# Tuning a minibinder, one side chain or two at a time

The target is a DUF4878 domain-containing protein from a Poribacteria bacterium.

Target sequence: MNMKSRYLLLLTLLVFACSNRNSPRAVSEDFIYNYYQRADQAAALLLSHGLAAQKLEDEIVRVSEVREPGQQFDEVPNMTYQPLGTEEDEAHVLFNYQLTIKISDTTTHTRKVVIQTEQINGRWKVVNFDEY

Starting binder: MNEKDKEEFEGIVKIYQANPRLGLLAFQGVAEELPPEDRPLYHQAFLEALKKTGNLIPEVREKILDFFKKHGVSEEDEELIKKAREYFFPDEQ

Backbone model:
């Protein structure tokens, strides 16, 4: 197998990955994974637009005031999610999830999150999110 | 008090360090399950942990101070501070 064949195969996989994840539900689940499960604000920002992007950019700035660049965390929080329902209109698809946060071996807490998606230039993006 | 409370509190601080929005939600969730008389001590302990770890974001500080204001608690209540340190940070002098 030559270099051109491996490069073409790799490029094809990248295109498939983008196509498979360009839906309202996939984008909302990728947002939960990156923002809530991985605590990766920058990766979540790449999935975001509008108010969601502004919220994440503001949070990154606020956190940078108290953290050193490149600061690492011991462990990522243990969190799972379950869908609660979907609401859709002409412009938006809105997803409700229940988040289960493991605080310790004996303690968990649940919260609900709403994630609003919209198609921007052919790409689905998270345009807002809130917890309640 | 006991190891369960200590593990829970340490877990909340670790969550906050990774994601402050989630850490605050977890803190509030535990605090709401406490008897009302125990909540000031818990808020004071969280404030001290965030100060010591260098993770006290102004928005979070304001939320804690708003709680103290609503419950008639002084942010300079030295007895409350001492109790919080003894209970949640017993190894520190």
């Amino acid at each position: 197998m030559n270099m051109k064949s491996r490069y073409l195969l790799l490029l094809t996989l990248l295109v498939f990955a983008c196509s498979n994840r360009n839906s309202p539900r996939a984008v909302s689940e990728d947002f939960i994974y990156n923002y809530y499960q991985r605590a990766d604000q920058a990766a979540a920002l790449l999935l975001s637009h509008g108010l969601a992007a502004q919220k994440l950019e503001d949070e990154i700035v606020r956190v940078s005031e108290v953290r050193e660049p490149g600061q690492q965390f011991d462990e990522v929080p243990n969190m799972t999610y379950q869908p609660l329902g979907t609401e859709e209109d002409e412009a938006h698809v809105l997803f409700n999830y229940q988040l289960t946060i493991k605080i310790s071996d004996t303690t968990t807490h649940t919260r609900k999150v709403v994630i609003q998606t919209e198609q921007i230039n052919g790409r689905w993006k998270v345009v807002n999110f809130d917890e309640y | 008090m006991n190891e369960k409370d200590k593990e829970e509190f340490e877990g909340i601080v670790k969550i906050y360090q990774a994601n402050p929005r989630l850490g605050l939600l977890a803190f509030q969730g535990v605090a709401e399950e406490l008897p009302p008389e125990d909540r000031p001590l818990y808020h004071q302990a969280f404030l001290e942990a965030l100060k010591k770890t260098g993770n006290l974001i102004p928005e979070v500080r304001e939320k804690i101070l708003d709680f103290f204001k609503k419950h008639g608690v002084s942010e300079e209540d030295e007895e409350l501070i001492k109790k919080a340190r003894e209970y949640f940070f017993p190894d520190e002098q």

All structures and outcomes described here are a model's predictions, plausible but untested by experiment.

## 1. Tyr16 to Val

Changing the binder's Tyr16 to Val, in helix 1, is predicted to be harmless. Its hydrogen bond to target Arg67 uses the backbone and survives without the ring, although binder Ile57 loses contact with target Arg62. Only improvements are carried forward, so the starting binder remains the reference, the best design so far.

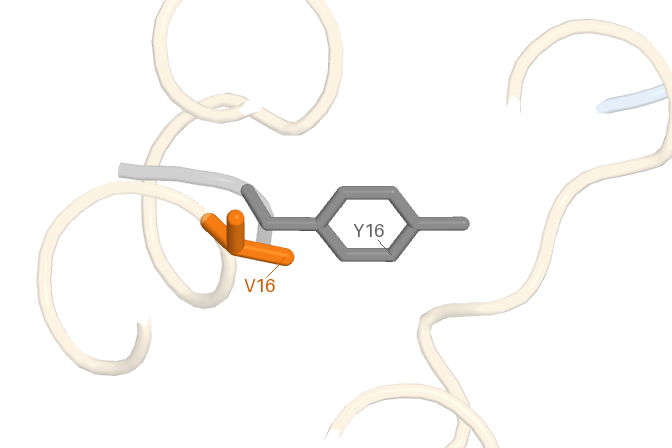
Binder Tyr16 to Val, with the old side chain gray and the new one orange; target residues, blue in close-ups, are too distant to appear here. In every panel, a dashed line is a polar contact in that particular model; the text counts only contacts that most of the models share.

## 2. Leu25 to Phe and Gln28 to Asn

This candidate combines Leu25 to Phe with Gln28 to Asn in binder helix 2, and predicted binding is weaker. The ring keeps leucine's contact with target Glu131 and adds Arg111, which binder position 28 only grazes either way. Nearby, binder Leu22 loses target Met79. Neither substitution can be blamed alone.

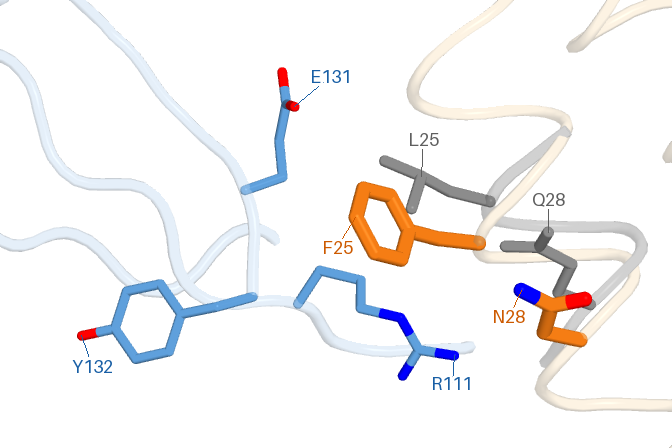
Leu25 to Phe and Gln28 to Asn beside target Arg111, Glu131 and Tyr132.

## 3. Arg21 to Ile

Arg21 to Ile, in binder helix 2, leaves computed binding about level. Arginine rests on target Tyr35 and forms a salt bridge with Glu131. Isoleucine gives up the bridge but nestles among target Tyr35, Tyr36, Ala39 and Gln41, so broader packing may offset the lost charge pair.

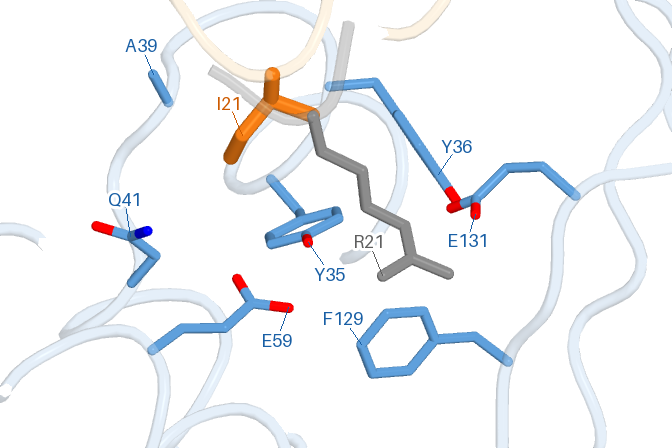
Arg21 to Ile among target residues including Tyr35, Tyr36 and Glu131.

## 4. Leu22 to Tyr

With Leu22 to Tyr in binder helix 2, computed binding goes down. Both side chains lie against target Met79 and Ile101, so the contacts offer no clear cause. This greasy patch may suit leucine better than a larger ring with a polar tip.

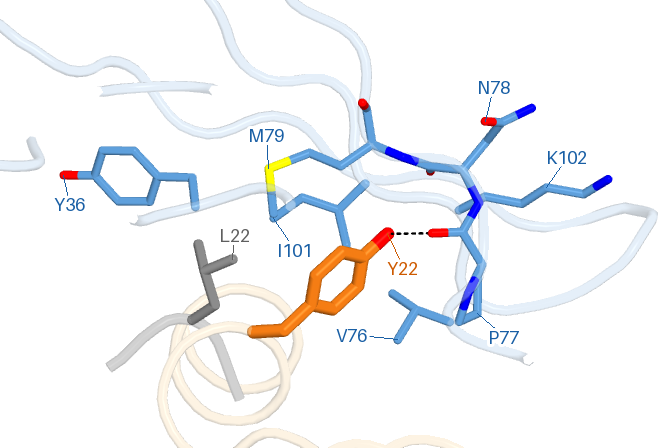
Leu22 to Tyr near target Pro77, Met79 and Ile101.

## 5. Pro20 to Glu and Glu32 to Leu

Together, Pro20 to Glu and Glu32 to Leu in binder helix 2 make little difference to predicted binding. Proline's packing against target Arg67 disappears, as does the old glutamate's glancing contact with target Arg111. Neither replacement engages the target steadily, suggesting that those contacts contribute little here.

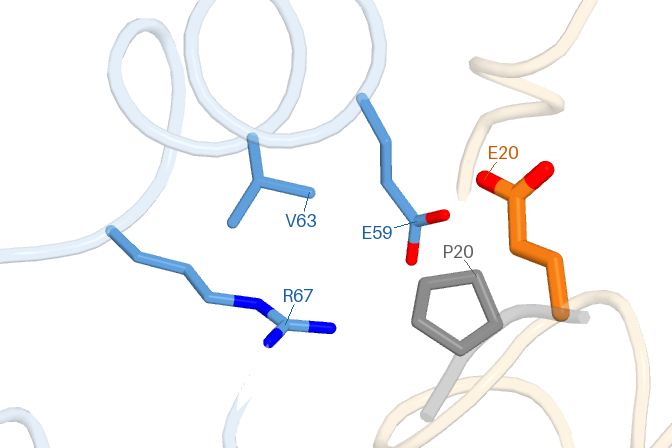
Pro20 to Glu with target Glu59, Val63 and Arg67.

## 6. Ile15 to Lys

Ile15 to Lys, in binder helix 1, is predicted to impair binding. Isoleucine sits against target Pro77 and Ile103, whereas lysine only brushes Glu75, Val76 and Lys102. The binder shifts, and its Ala18 and Leu22 also lose packing. A charged side chain seems a poor match for this nonpolar surface.

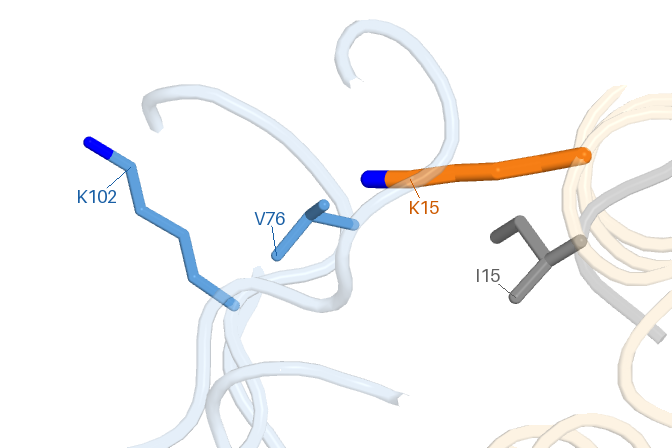
Ile15 to Lys near target Val76 and Lys102, with the old binder overlaid on the new pose.

## 7. Arg21 to Pro

The candidate carrying Arg21 to Pro is a poorer predicted binder. Proline keeps the contact with target Tyr35 and loses the salt bridge to Glu131. Isoleucine loses that bridge without penalty, so the likelier problem is proline's narrower packing or its constraint on the backbone.

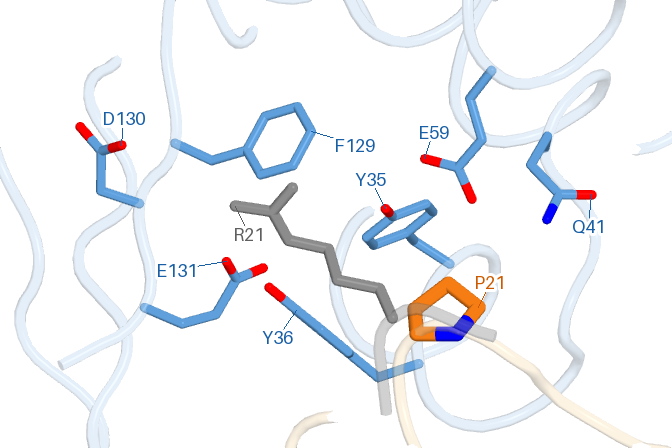
Arg21 to Pro facing target Tyr35, Phe129 and Glu131.

## 8. Ile12 to Arg and Gly54 to Ser

Pairing Ile12 to Arg in binder helix 1 with Gly54 to Ser in a loop is predicted to be harmful. Arginine still leans on target Ile103, and serine only skims target Val66 and Gln71. Binder Tyr16 loses its hydrogen bond to target Arg67, and binder Ile57 leaves target Arg62. Either charge beside a nonpolar residue or a less flexible loop could be responsible.

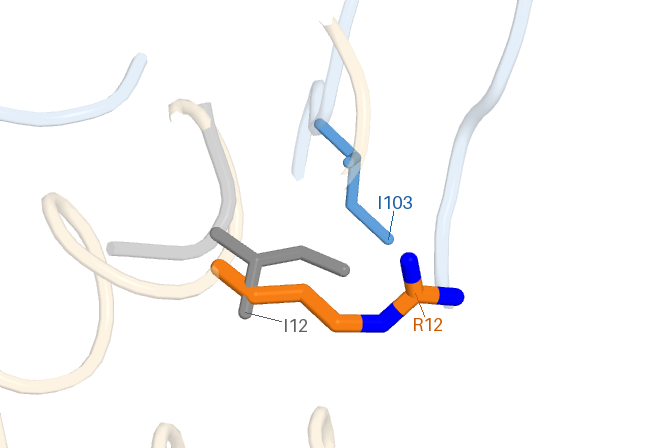
Ile12 to Arg against target Ile103.

## 9. Glu7 to Thr

Predicted binding is essentially unchanged by Glu7 to Thr in binder helix 1. Glutamate lies near the similarly charged target Asp105, while threonine just reaches Ser104. Removing the apparent repulsion brings no gain, perhaps because water already screens it.

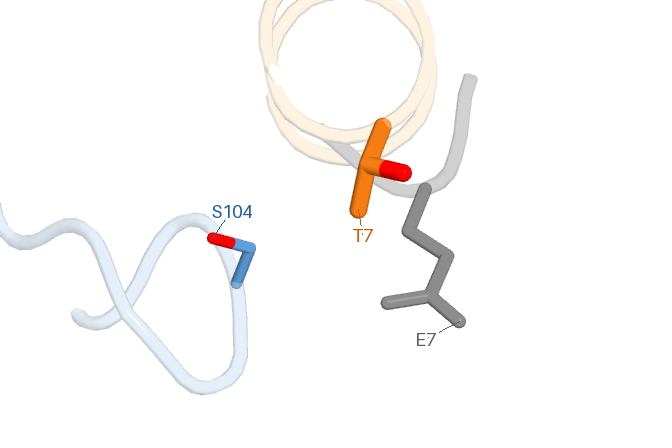
Glu7 to Thr next to target Ser104.

## 10. Ala26 to Pro

Computed binding drops with Ala26 to Pro in binder helix 2. Alanine's methyl group fits against target Ile103; proline loses that fit and only grazes target His109. Lacking a backbone amide hydrogen, proline may also distort the helix.

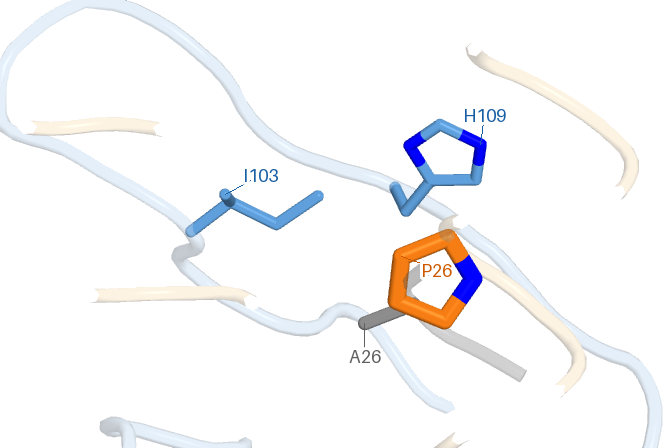
Ala26 to Pro beside target Ile103 and His109.

## 11. Glu8 to Asp

Glu8 to Asp, in binder helix 1, is predicted to improve binding. Glutamate simply rests on target Thr107. Aspartate hydrogen-bonds to target Ser104 and Thr107 and packs against Ile103 and Thr107, while binder Lys4 gains its own hydrogen bond to that threonine. The shorter side chain apparently positions the same charged group better. This candidate becomes the reference.

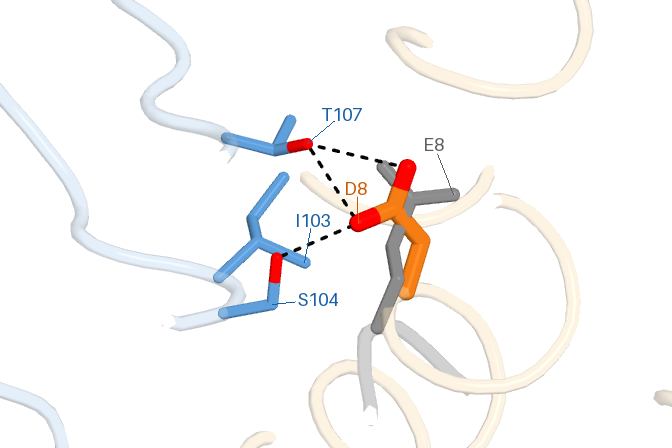
Glu8 to Asp with target Ile103, Ser104 and Thr107.

## 12. Ala49 to Glu

Predicted binding is stronger with Ala49 to Glu in binder helix 3. Neither residue touches the target consistently, so the contacts do not explain the gain. Glu49 joins Asp8 in the reference.

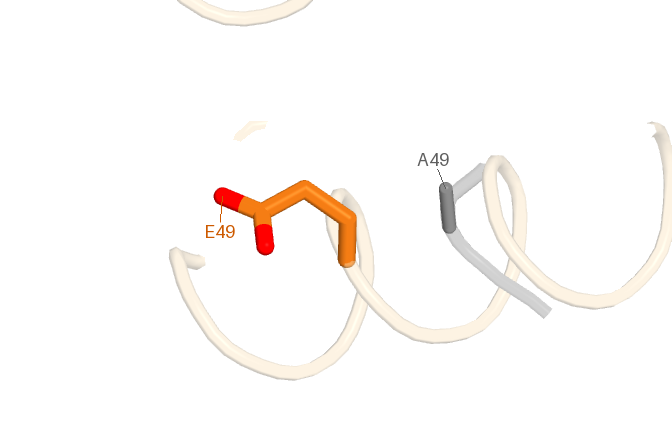
Ala49 to Glu, with no target residue near enough to draw.

## 13. Leu56 to Pro

Leu56 to Pro, in a binder loop, is predicted to be harmful. The position merely trades a faint contact with target Val66 for one with Arg62. Farther away, contacts rearrange: binder Ala18 gains backbone hydrogen bonds, but binder Tyr16 and Asn19 lose hydrogen bonds and Asp8 comes off target Ile103. The cost may therefore be indirect.

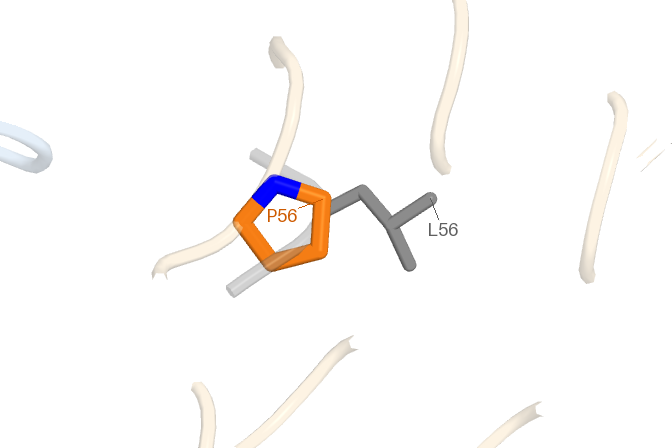
Leu56 to Pro, with the old binder overlaid on the new pose.

## 14. Ala18 to Leu and Leu56 to Pro

Combining Ala18 to Leu, at the end of binder helix 1, with Leu56 to Pro gives a better predicted binder. Alanine packs only against target Pro77. Leucine covers target Phe73, Val76 and Pro77, and its backbone hydrogen-bonds to Gln41 and Arg67. The pose shifts, bringing binder Asn19 onto target Tyr35 and binder Pro20 onto target Val63.

Since the proline alone lowers predicted binding, the leucine appears to drive the gain, probably by filling a hydrophobic patch too broad for alanine. Both substitutions enter the reference.

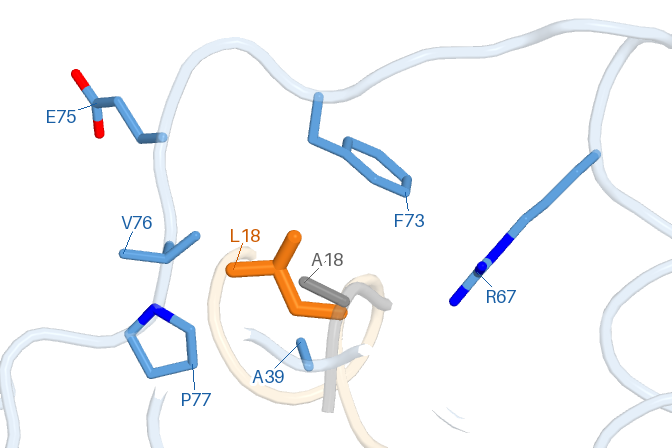
Ala18 to Leu near target Arg67, Phe73, Val76 and Pro77, with the old binder overlaid on the new pose.

## 15. Lys4 to Leu

Computed binding falls sharply with Lys4 to Leu in binder helix 1. Lysine hydrogen-bonds to target Thr107, which leucine's side chain cannot do, and leucine finds no lasting contact instead. Binder Val30 also loses target Ile103, so the lysine may help hold the binder against this target strand.

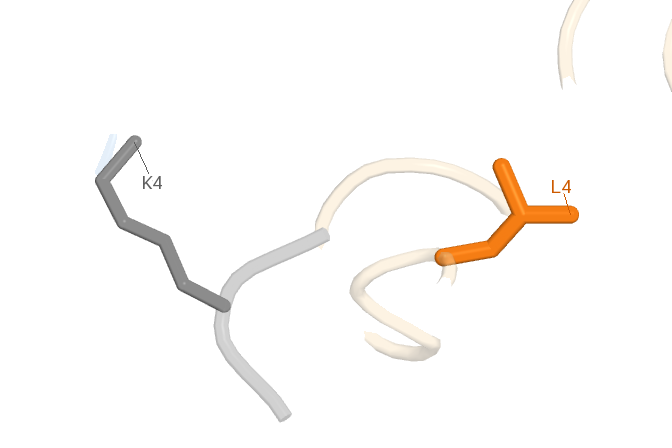
Lys4 to Leu, with the old binder overlaid on the new pose.

## 16. Leu18 to Ile and Gln28 to Lys

With Leu18 to Ile and Gln28 to Lys in the binder, predicted binding is much weaker. Isoleucine keeps target Phe73 and Pro77 but loses Val76 and the backbone hydrogen bond to Gln41. Binder Asn19 and Pro20 lose contacts too. Branching closer to the backbone may spoil the fit, but the new lysine also puts positive charge just within reach of target Arg111, and the effects cannot be separated.

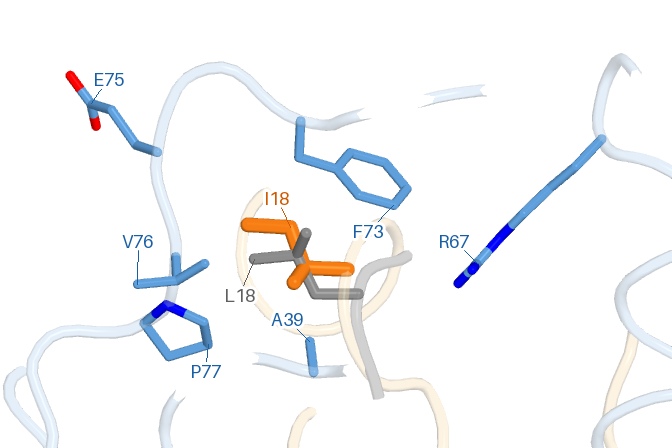
Leu18 to Ile beside target Phe73, Val76 and Pro77.

## 17. Lys63 to Glu

Lys63 to Glu, in binder helix 4, is predicted to impair binding severely. Lysine forms salt bridges with target Asp130 and Glu131, while glutamate makes no stable contact. Reversing the charge probably turns attraction to this acidic patch into repulsion.

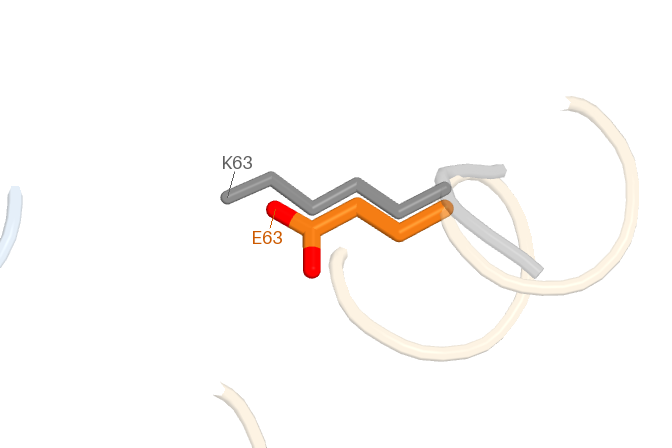
Lys63 to Glu, with the old binder overlaid on the new pose.

## 18. Pro56 to Glu

Changing the binder's loop residue Pro56 to Glu lowers computed binding. Both residues hardly reach target Arg62, and no salt bridge forms there. Elsewhere, binder Arg21, Leu25 and Ile57 lose target Asp130, Ile101 and Lys55, respectively. Again this position seems to act indirectly, with an effect that may depend on the surrounding sequence.

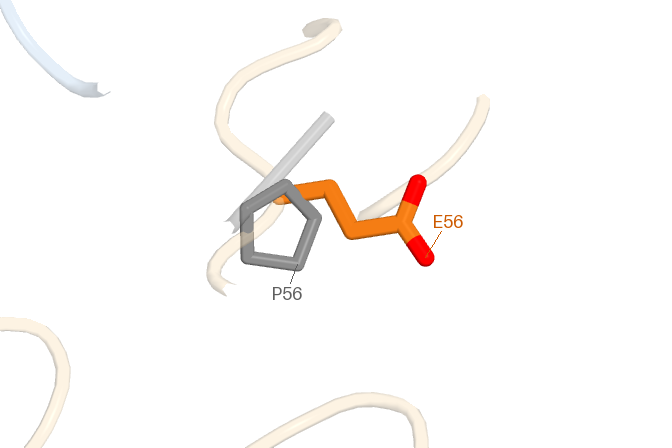
Pro56 to Glu, with the old binder overlaid on the new pose.

## 19. Asp8 to Glu and Leu18 to Ala

Asp8 to Glu and Leu18 to Ala restore two starting residues and produce a far poorer predicted binder. Glutamate keeps target Thr107 but loses the hydrogen bond to Ser104, and alanine loses target Val76 and Gln41. Binder Lys4 also lets go of target Thr107. This agrees with the earlier results at both positions, without showing how the cost divides between them.

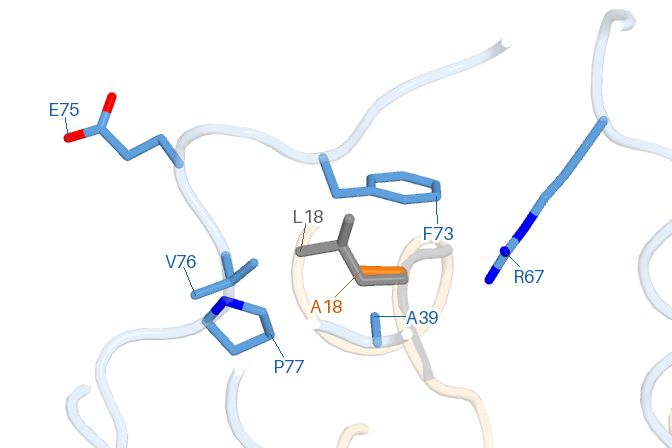
Leu18 to Ala near target Arg67, Phe73, Val76 and Pro77.

## What this target wants from a binder

The best design is candidate 14, which carries Glu8 to Asp, Ala18 to Leu, Ala49 to Glu and Leu56 to Pro. It is a far better predicted binder than the start, and its interface is modelled with confidence.

Final binder: MNEKDKEDFEGIVKIYQLNPRLGLLAFQGVAEELPPEDRPLYHQAFLEELKKTGNPIPEVREKILDFFKKHGVSEEDEELIKKAREYFFPDEQ

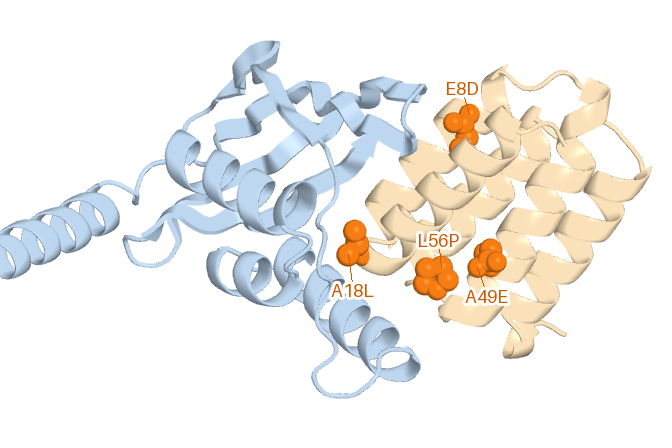
The final complex, with the target pale blue, the binder pale orange and the side chains that differ from the start as orange spheres.

The predictions favor nonpolar side chains of well-matched size at the heart of the interface. Binder Leu18 covers target Phe73, Val76 and Pro77, while binder Ile15, Leu22, Leu25 and Ala26 lie along the target strand bearing Ile101 and Ile103.

Around that packing, they favor specific polar partners: a short acid at binder position 8 for target Ser104 and Thr107, a hydrogen-bonding lysine at binder position 4 for the same threonine, and a positive charge at binder position 63 facing target Asp130 and Glu131. Binder Glu49 is favored without a visible reason, and Pro56 is supported only alongside Leu18. Binder positions 7, 16, 20, 21 and 32 tolerate some change, at least in the starting design.

The predictions argue against giving the binder lysine at position 15, tyrosine at 22, leucine at 4, glutamate at 56 or 63, or proline at 21 or 26 within helix 2.